Biochemist: Which surface of the target does the binder cover?

Structural biologist: A patch of loops, helical segments and a little strand on a cytidyltransferase-like domain-containing protein from an unclassified Prasinovirus. All the structures and binding outcomes here are computed, not measured.

Biochemist: The target sequence is: MKSVVFTYGRFNPPHKGHRLMIEQVIETARRTNKTPVVVVSHSYGNAKNPLPVENKVRILRRWFPGVTILTSAKDRSIAKIAQNFNKNSIMVVGANRQNSFKFLNFKKVAVSRTPNAPSATMARAAALAGNTRAFKNMTGYNLTNNLRNKVVKAKSKK

The starting design, a 65-residue minibinder, is: MKVTDLDIGIAFQSVYDNNGSKEAIEKAAEKLREKGVDITASDIKIEDDEKQMSAFYDLVKRKKQ

Co-folded model of the target and the binder:
Amino acid sequence: MKSVVFTYGRFNPPHKGHRLMIEQVIETARRTNKTPVVVVSHSYGNAKNPLPVENKVRILRRWFPGVTILTSAKDRSIAKIAQNFNKNSIMVVGANRQNSFKFLNFKKVAVSRTPNAPSATMARAAALAGNTRAFKNMTGYNLTNNLRNKVVKAKSKK
Amino acid sequence: MKVTDLDIGIAFQSVYDNNGSKEAIEKAAEKLREKGVDITASDIKIEDDEKQMSAFYDLVKRKKQ
């Protein structure tokens, strides 16, 4: 079993707060001589999950080309994926989400949010409004017509 | 067989990751019943917020007894 430092989330869409979290994964992995891993949720098709997993992974690979990226699936949860991780592995979590992952029996490292950190909700709202400047400021990449159309389409769903 | 925290977490995460669909909720309830929890699909309400995992553990623990 491989010793990893990992994080898990929806990343929908990826934003600068997620980027900071993955930077912590990479640094903690380097410091502890472990493999950095990002696990991306397959969740898709509602207002909070406008992008399919492929789009999210493409953005993350562009940001961090050397990081191992895994994805969940309908029948392969984060719990099943994590069964392949050595027990000495470390999970990096947002400080506001520590309780969401207590069922994963790994040491947790919390990442505190800065006061002005973006959220996926804020990034989706900027996309809905067509606010390309705010979207790029939150995410570090351009709001394309294709991305905005996905957010608009998902809004009509619950 | 006795339900574990891992079983509860898997059930929660499967519903959460599948957007709370009726199918996911029914499957989660079935899996928990296989572990001796007296739970039905109508008992399961997962909202998209960070505190829901703790509430879900409390619900399952109550239904176990």
């Amino acid at each position: 079993m491989k010793s990893v430092v990992f994080t898990y989330g929806r990343f929908n869409p990826p934003h600068k707060g997620h980027r900071l979290m993955i930077e912590q994964v990479i640094e903690t992995a380097r410091r502890t001589n472990k493999t950095p891993v990002v696990v991306v949720s397959h969740s898709y098709g509602n207002a909070k999950n406008p992008l399919p997993v492929e789009n999210k992974v493409r953005i993350l690979r562009r940001w961090f080309p050397g990081v191992t990226i895994l994805t969940s699936a309908k029948d392969r949860s984060i719990a099943k994926i994590a069964q392949n991780f050595n027990k000495n592995s470390i999970m990096v979590v947002g400080a506001n989400r520590q309780n969401s992952f207590k069922f994963l029996n790994f040491k947790k490292v919390a990442v505190s949010r800065t006061p002005n950190a973006p959220s996926a909700t804020m990034a989706r709202a900027a996309a809905l409004a067509g606010n390309t400047r705010a979207f790029k400021n939150m995410t570090g990449y351009n709001l394309t017509n294709n991305l905005r159309n996905k957010v608009v389409k998902a809004k009509s769903k619950k | 067989m006795k339900v574990t925290d891992l079983d509860i977490g898997i059930a929660f995460q499967s519903v959460y990751d599948n957007n709370g669909s009726k199918e996911a909720i029914e499957k989660a309830a079935e899996k928990l019943r296989e572990k001796g929890v007296d739970i039905t699909a109508s008992d399961i309400k997962i909202e998209d917020d960070e505190k829901q995992m703790s509430a879900f553990y409390d619900l399952v623990k109550r239904k176990k007894q």

We compare each variant with the best design so far, the reference. What comes of L6K with Y16F, in the binder's first helix?

Structural biologist: The starting design has no reliable placement on the target, so the partners of Leu6 and Tyr16 are unknown. The variant underperforms in silico. Its placement is also uncertain, and neither edit can be blamed individually.

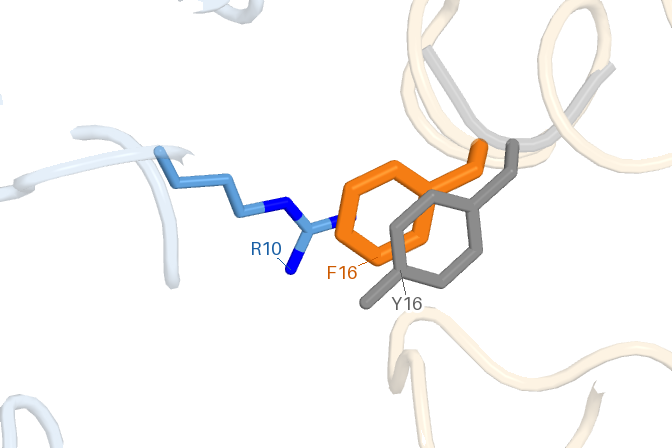
Y16F near target Arg10, with the old side chain gray, the new one orange and target residues blue. These views use one predicted model apiece and draw its polar contacts as dashes; the text follows the consensus of the predictions, so the two can differ.

Biochemist: And S54T, in the third helix?

Structural biologist: Ser54 has no assignable contacts. Predicted affinity is about the same, and the extra methyl group leaves the binding mode unresolved.

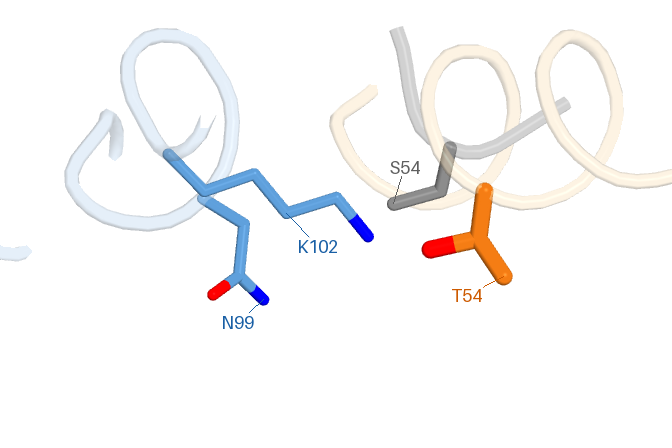
S54T with target Asn99 and Lys102.

Biochemist: What about Y16N together with N19Y, in the loop after the first helix?

Structural biologist: Neither Tyr16 nor Asn19 can be located against the target. Predicted affinity decreases, with no dependable structure to say why.

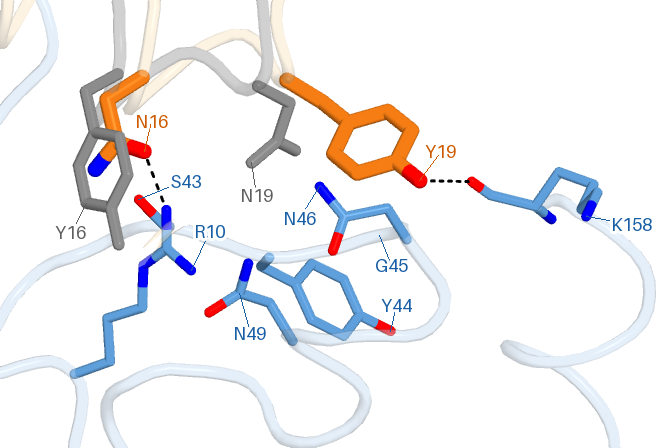
Y16N and N19Y with target Arg10, Ser43, Tyr44 and Asn46.

Biochemist: And N19Y alone?

Structural biologist: Asn19's partners are again unknown, and this variant also underperforms in silico. It has no settled position, but shows that Tyr19 is unfavorable here even without Y16N.

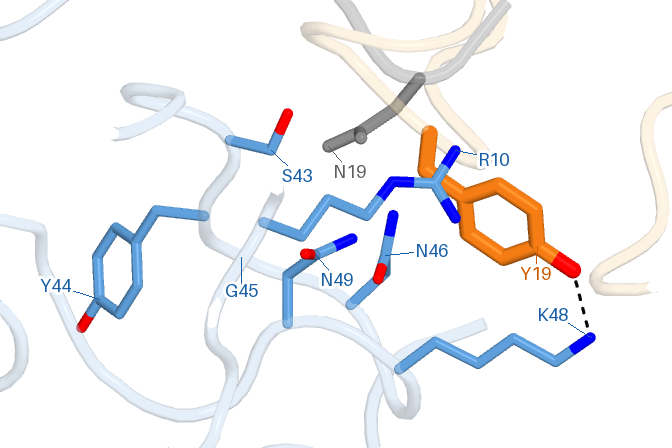
N19Y with target Ser43, Tyr44, Asn46 and Asn49.

Biochemist: How does M53H, in the third helix, fare?

Structural biologist: I can't say what Met53 touches in the starting design. The variant is level with the reference in silico, and how it docks remains unclear.

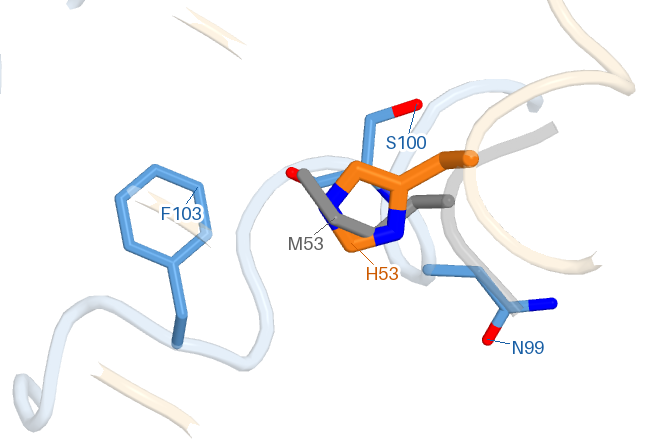
M53H with target Asn99, Ser100 and Phe103.

Biochemist: What does G9R do in the first helix?

Structural biologist: Gly9 has no side chain and no established target neighbors. Predicted affinity decreases with arginine. The complex is too uncertain to distinguish an effect of bulk from one of charge.

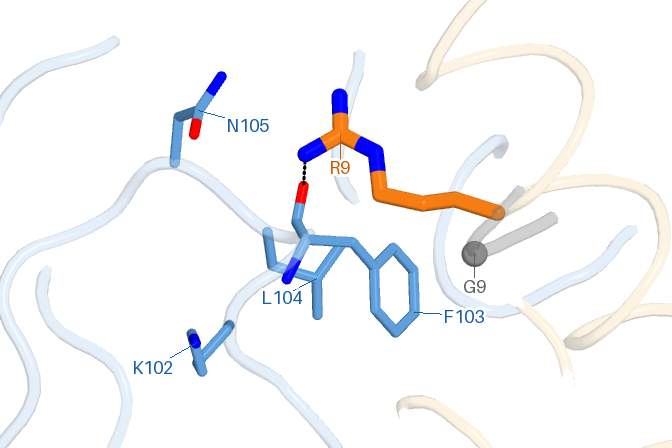
G9R with target Lys102, Phe103, Leu104 and Asn105.

Biochemist: And G9Y?

Structural biologist: It replaces the same unplaced glycine and underperforms in silico too. No trustworthy contacts emerge, but losses with such different large residues suggest that size matters.

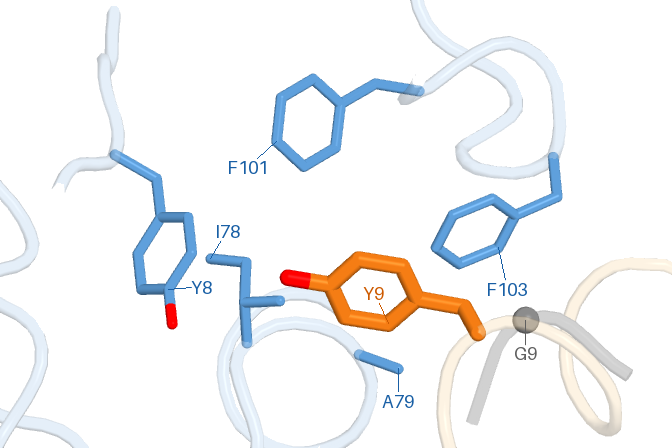
G9Y with target Ile78, Ala79, Phe101 and Phe103.

Biochemist: What about Q13F, a turn further along?

Structural biologist: Gln13 has no contacts I can rely on. Predicted affinity increases greatly, and this variant becomes the reference. The binder now takes a well-defined position, with Phe13 nestled against target Tyr8, Ile78, Phe101 and Phe103. A nonpolar ring probably anchors it in this largely aromatic cluster as a polar amide cannot.

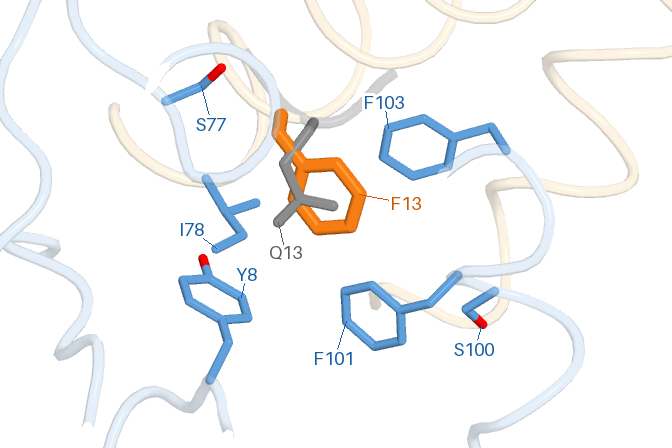
Q13F with target Tyr8, Ile78, Phe101 and Phe103.

Biochemist: With Phe13 in place, what does D17E do on the same helix?

Structural biologist: Asp17 hydrogen-bonds to target Tyr8 and Ser41, and through its backbone to His42 and Ser43. The variant far outperforms the reference in silico and replaces it. Glu17 gives up Ser41, keeps the other bonds, adds hydrogen bonds to target Ser72 and the Ile78 backbone, and rests against Tyr8 and Ser77. The extra methylene seems to carry the carboxylate to better partners. Elsewhere, binder Leu6 gains contact with target Phe103, while Phe13 loses target Tyr8 and Tyr16 loses a backbone hydrogen bond to target Arg10.

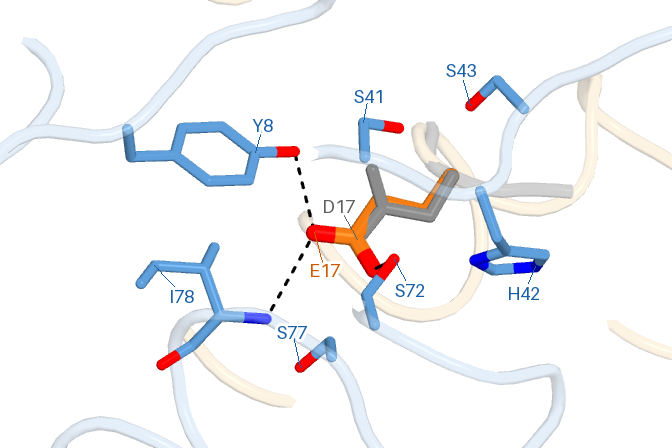
D17E with target Tyr8, Ser41, Ser72, Ser77 and Ile78.

Biochemist: And D48S, in the loop before the third helix?

Structural biologist: Asp48 makes a salt bridge and a backbone hydrogen bond to target Arg10, hydrogen-bonds to Asn46 and lies against Lys48. Predicted affinity is essentially unchanged, so Asp48 stays. Ser48 makes only backbone hydrogen bonds, to target Arg10 and Lys48, suggesting that the carboxylate adds little overall.

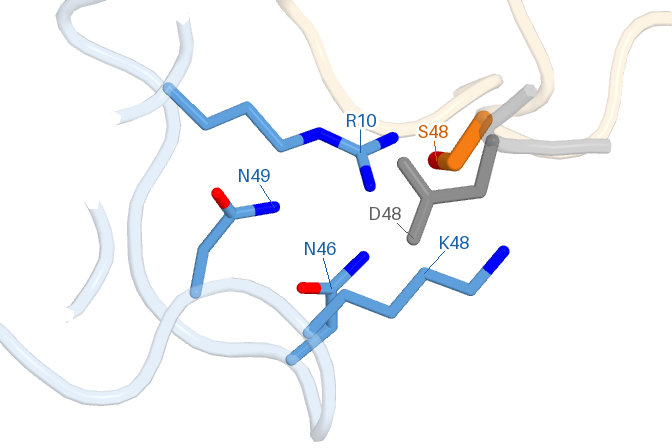
D48S with target Arg10, Asn46, Lys48 and Asn49.

Biochemist: What happens when Y16Q is paired with K27Y, in the second helix?

Structural biologist: Tyr16 leans on target Arg10 and hydrogen-bonds to it, while Lys27 forms a salt bridge with target Asp75. The pair roughly matches the reference in silico and is not kept. Gln16 only grazes target Tyr8, Arg10 and Ser43, and Tyr27 finds no lasting partner. Binder Asp48 gains a hydrogen bond to target Asn49, and binder Glu50 a salt bridge to Arg10. These may compensate, or the lost contacts may matter little.

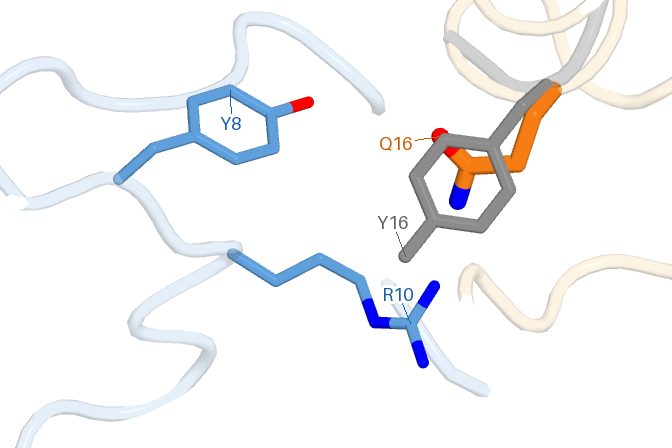
Y16Q with target Tyr8 and Arg10.

Biochemist: How about F13I?

Structural biologist: Phe13 sits against target Ile78, Phe101 and Phe103. Predicted affinity decreases sharply. Ile13 still touches Ile78 and Phe103 but misses Phe101. Binder Leu6 also loses target Gln83 and Phe103, and Glu17 its bond to target Ser72. Hydrophobicity alone appears insufficient: the shorter, branched side chain probably cannot fill the space that seats the helix.

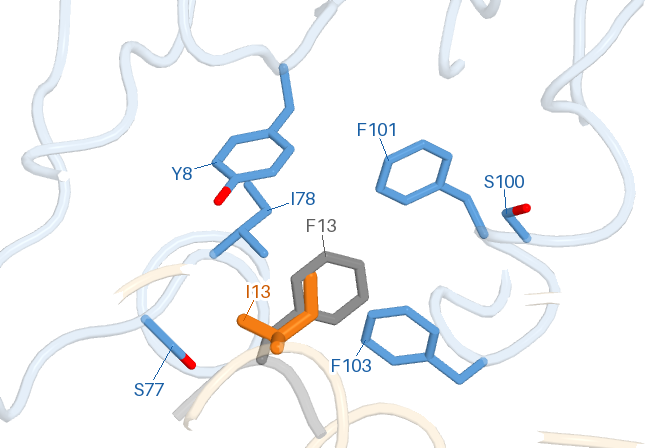
F13I with target Ile78, Phe101 and Phe103.

Biochemist: What does E23A do in the second helix?

Structural biologist: Glu23 forms a salt bridge with target Lys74. Predicted affinity holds steady, and the reference stands. Ala23 has no persistent target contact, while binder Phe13 regains target Tyr8. The bridge may be worth little, as is common where water competes for charged groups.

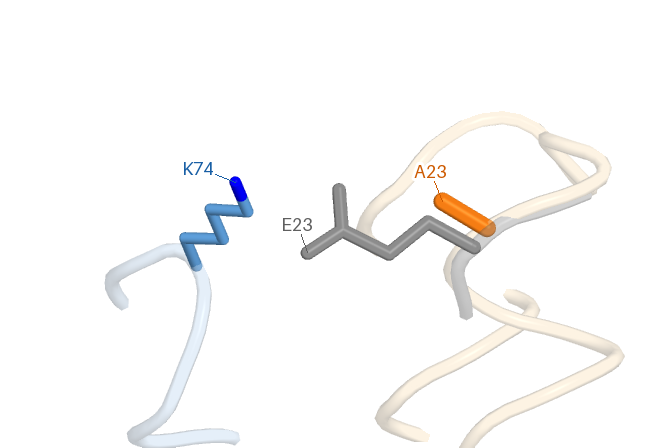
E23A with target Lys74.

Biochemist: And N18Y, at the end of the first helix?

Structural biologist: Asn18 hydrogen-bonds to target His42 and the backbone of Lys74. This variant underperforms by a wide margin in silico. Tyr18 keeps the backbone bond and presses against both residues, but loses the His42 hydrogen bond. Binder Asn19 trades its bond to target Asn46 for packing there and a bond to Asn49, binder Tyr16 gains target Tyr8, and the Glu23 bridge breaks. Since E23A tolerates losing that bridge, the likelier cause is a bulky ring disturbing a close polar fit.

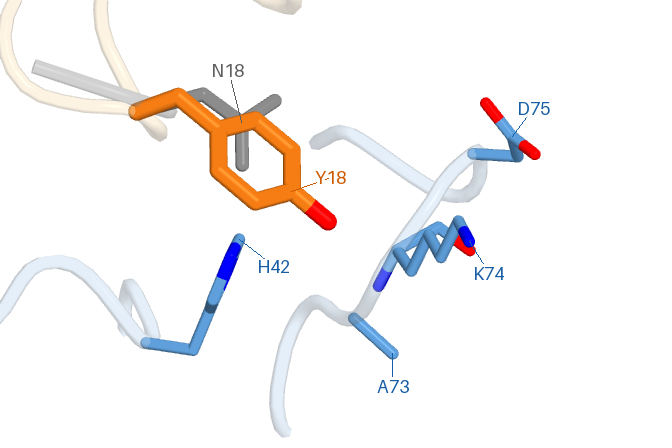
N18Y with target His42, Ala73, Lys74 and Asp75.

Biochemist: What about G9D?

Structural biologist: In this reference, Gly9 just brushes target Ala79 and Phe103. Predicted affinity decreases. Asp9 contacts Phe103 and hydrogen-bonds to the target Leu104 backbone, but binder Leu6 loses Phe103, and binder Asp48 and Glu50 lose hydrogen bonds to target Asn46 and Ser100, respectively. Taken with arginine and tyrosine, this suggests that a side chain here hinders the helix's close approach.

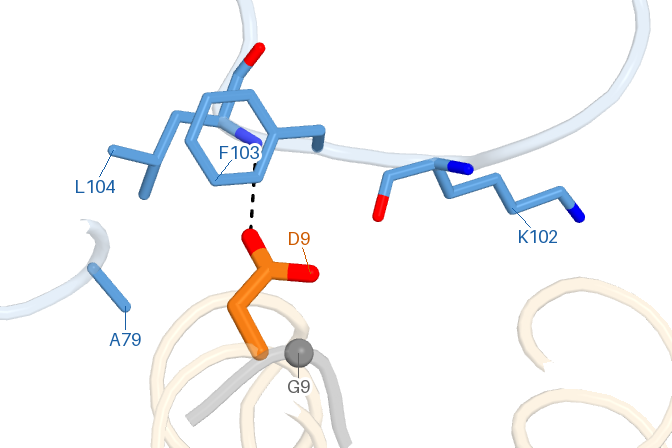
G9D with target Ala79, Phe103 and Leu104.

Biochemist: How do L6R and E17R fare together?

Structural biologist: Leu6 lies against target Gln83 and Phe103, and Glu17 holds its network around target Tyr8, Ser72 and Ile78. There is a large decrease in predicted affinity, and the binder can no longer be placed reliably. Arginine plausibly fits poorly where a carboxylate accepts hydrogen bonds, but losing the leucine may also contribute.

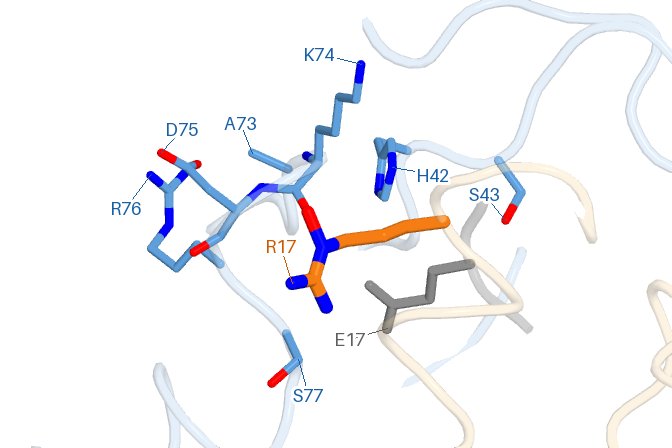
E17R with target His42, Ser43, Lys74 and Ser77.

Biochemist: And L6I with N19L?

Structural biologist: Leu6 has those same partners, while Asn19 hydrogen-bonds to target Asn46 and the Tyr44 backbone. The variant outperforms the reference in silico, so both edits carry forward. Ile6 retains Gln83 and Phe103, and Leu19 lies along target Ser43, Tyr44 and Asn46, although binder Glu50 stops packing against target Arg97. Leucine may cover that loop without the bulk of the earlier tyrosine, but the gain could come from either edit.

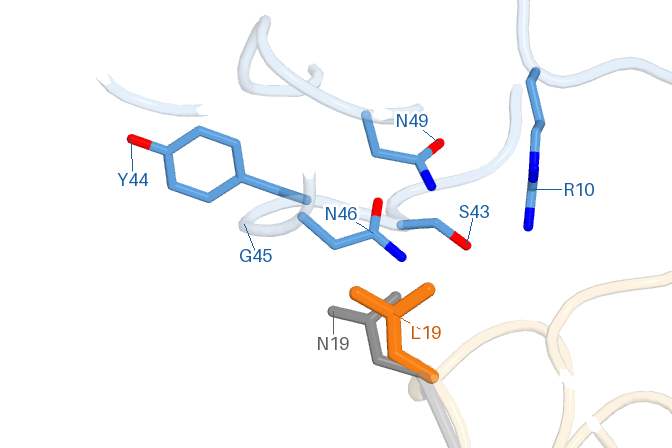
N19L with target Ser43, Tyr44 and Asn46.

Biochemist: What comes of E17K with D48R?

Structural biologist: Glu17 bonds to target Tyr8, Ser72 and the Ile78 backbone, and through its own backbone to Ser43. Asp48 pairs with target Arg10 and bonds to Asn46. Predicted affinity decreases steeply, and no dependable binding mode remains. The charge reversals could disrupt the Glu17 network and repel Arg10, though their effects cannot be separated.

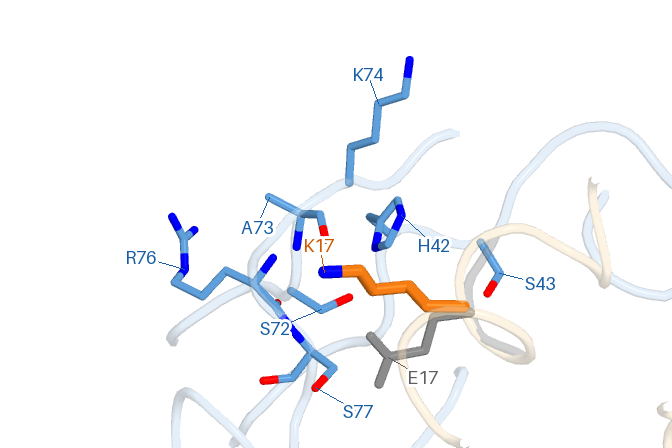
E17K, laid onto the earlier design's pose, with target His42, Ser43, Ser72 and Ser77.

Biochemist: Which design is best overall?

Structural biologist: The one carrying L6I, Q13F, D17E and N19L, which far outperforms the start in silico and has a confidently predicted interface. Its sequence is: MKVTDIDIGIAFFSVYENLGSKEAIEKAAEKLREKGVDITASDIKIEDDEKQMSAFYDLVKRKKQ

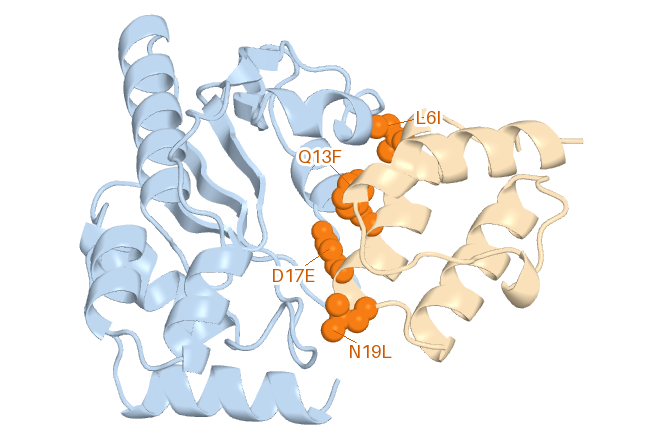
The final complex, with the target pale blue, the binder pale orange and side chains that differ from the start as orange spheres.

Biochemist: So what does this target want from a binder?

Structural biologist: The predictions favor an interface carried by the first helix. Position 13 needs a ring such as phenylalanine against target Ile78, Phe101 and Phe103. Position 17 does best with glutamate, long enough to reach target Ser72 and the Ile78 backbone while holding Tyr8. Compact, polar Asn18 suits target His42 and Lys74, and glycine is preferred at position 9. Aliphatic Ile6 and Leu19 are favored as a pair.

Around that core, binder Ile10 meets target Ala79 and Lys80, and binder Glu50 and Met53 cover the area around target Ser100, though their contributions are not established. The salt bridges from binder positions 23, 27 and 48 appear dispensable in the variants that neutralize them.

The predictions argue against replacing Gly9, shrinking Phe13 to isoleucine, or putting tyrosine at 18 or 19. Positive charges at 6, 17 and 48 also look unfavorable, although that evidence comes only from paired edits.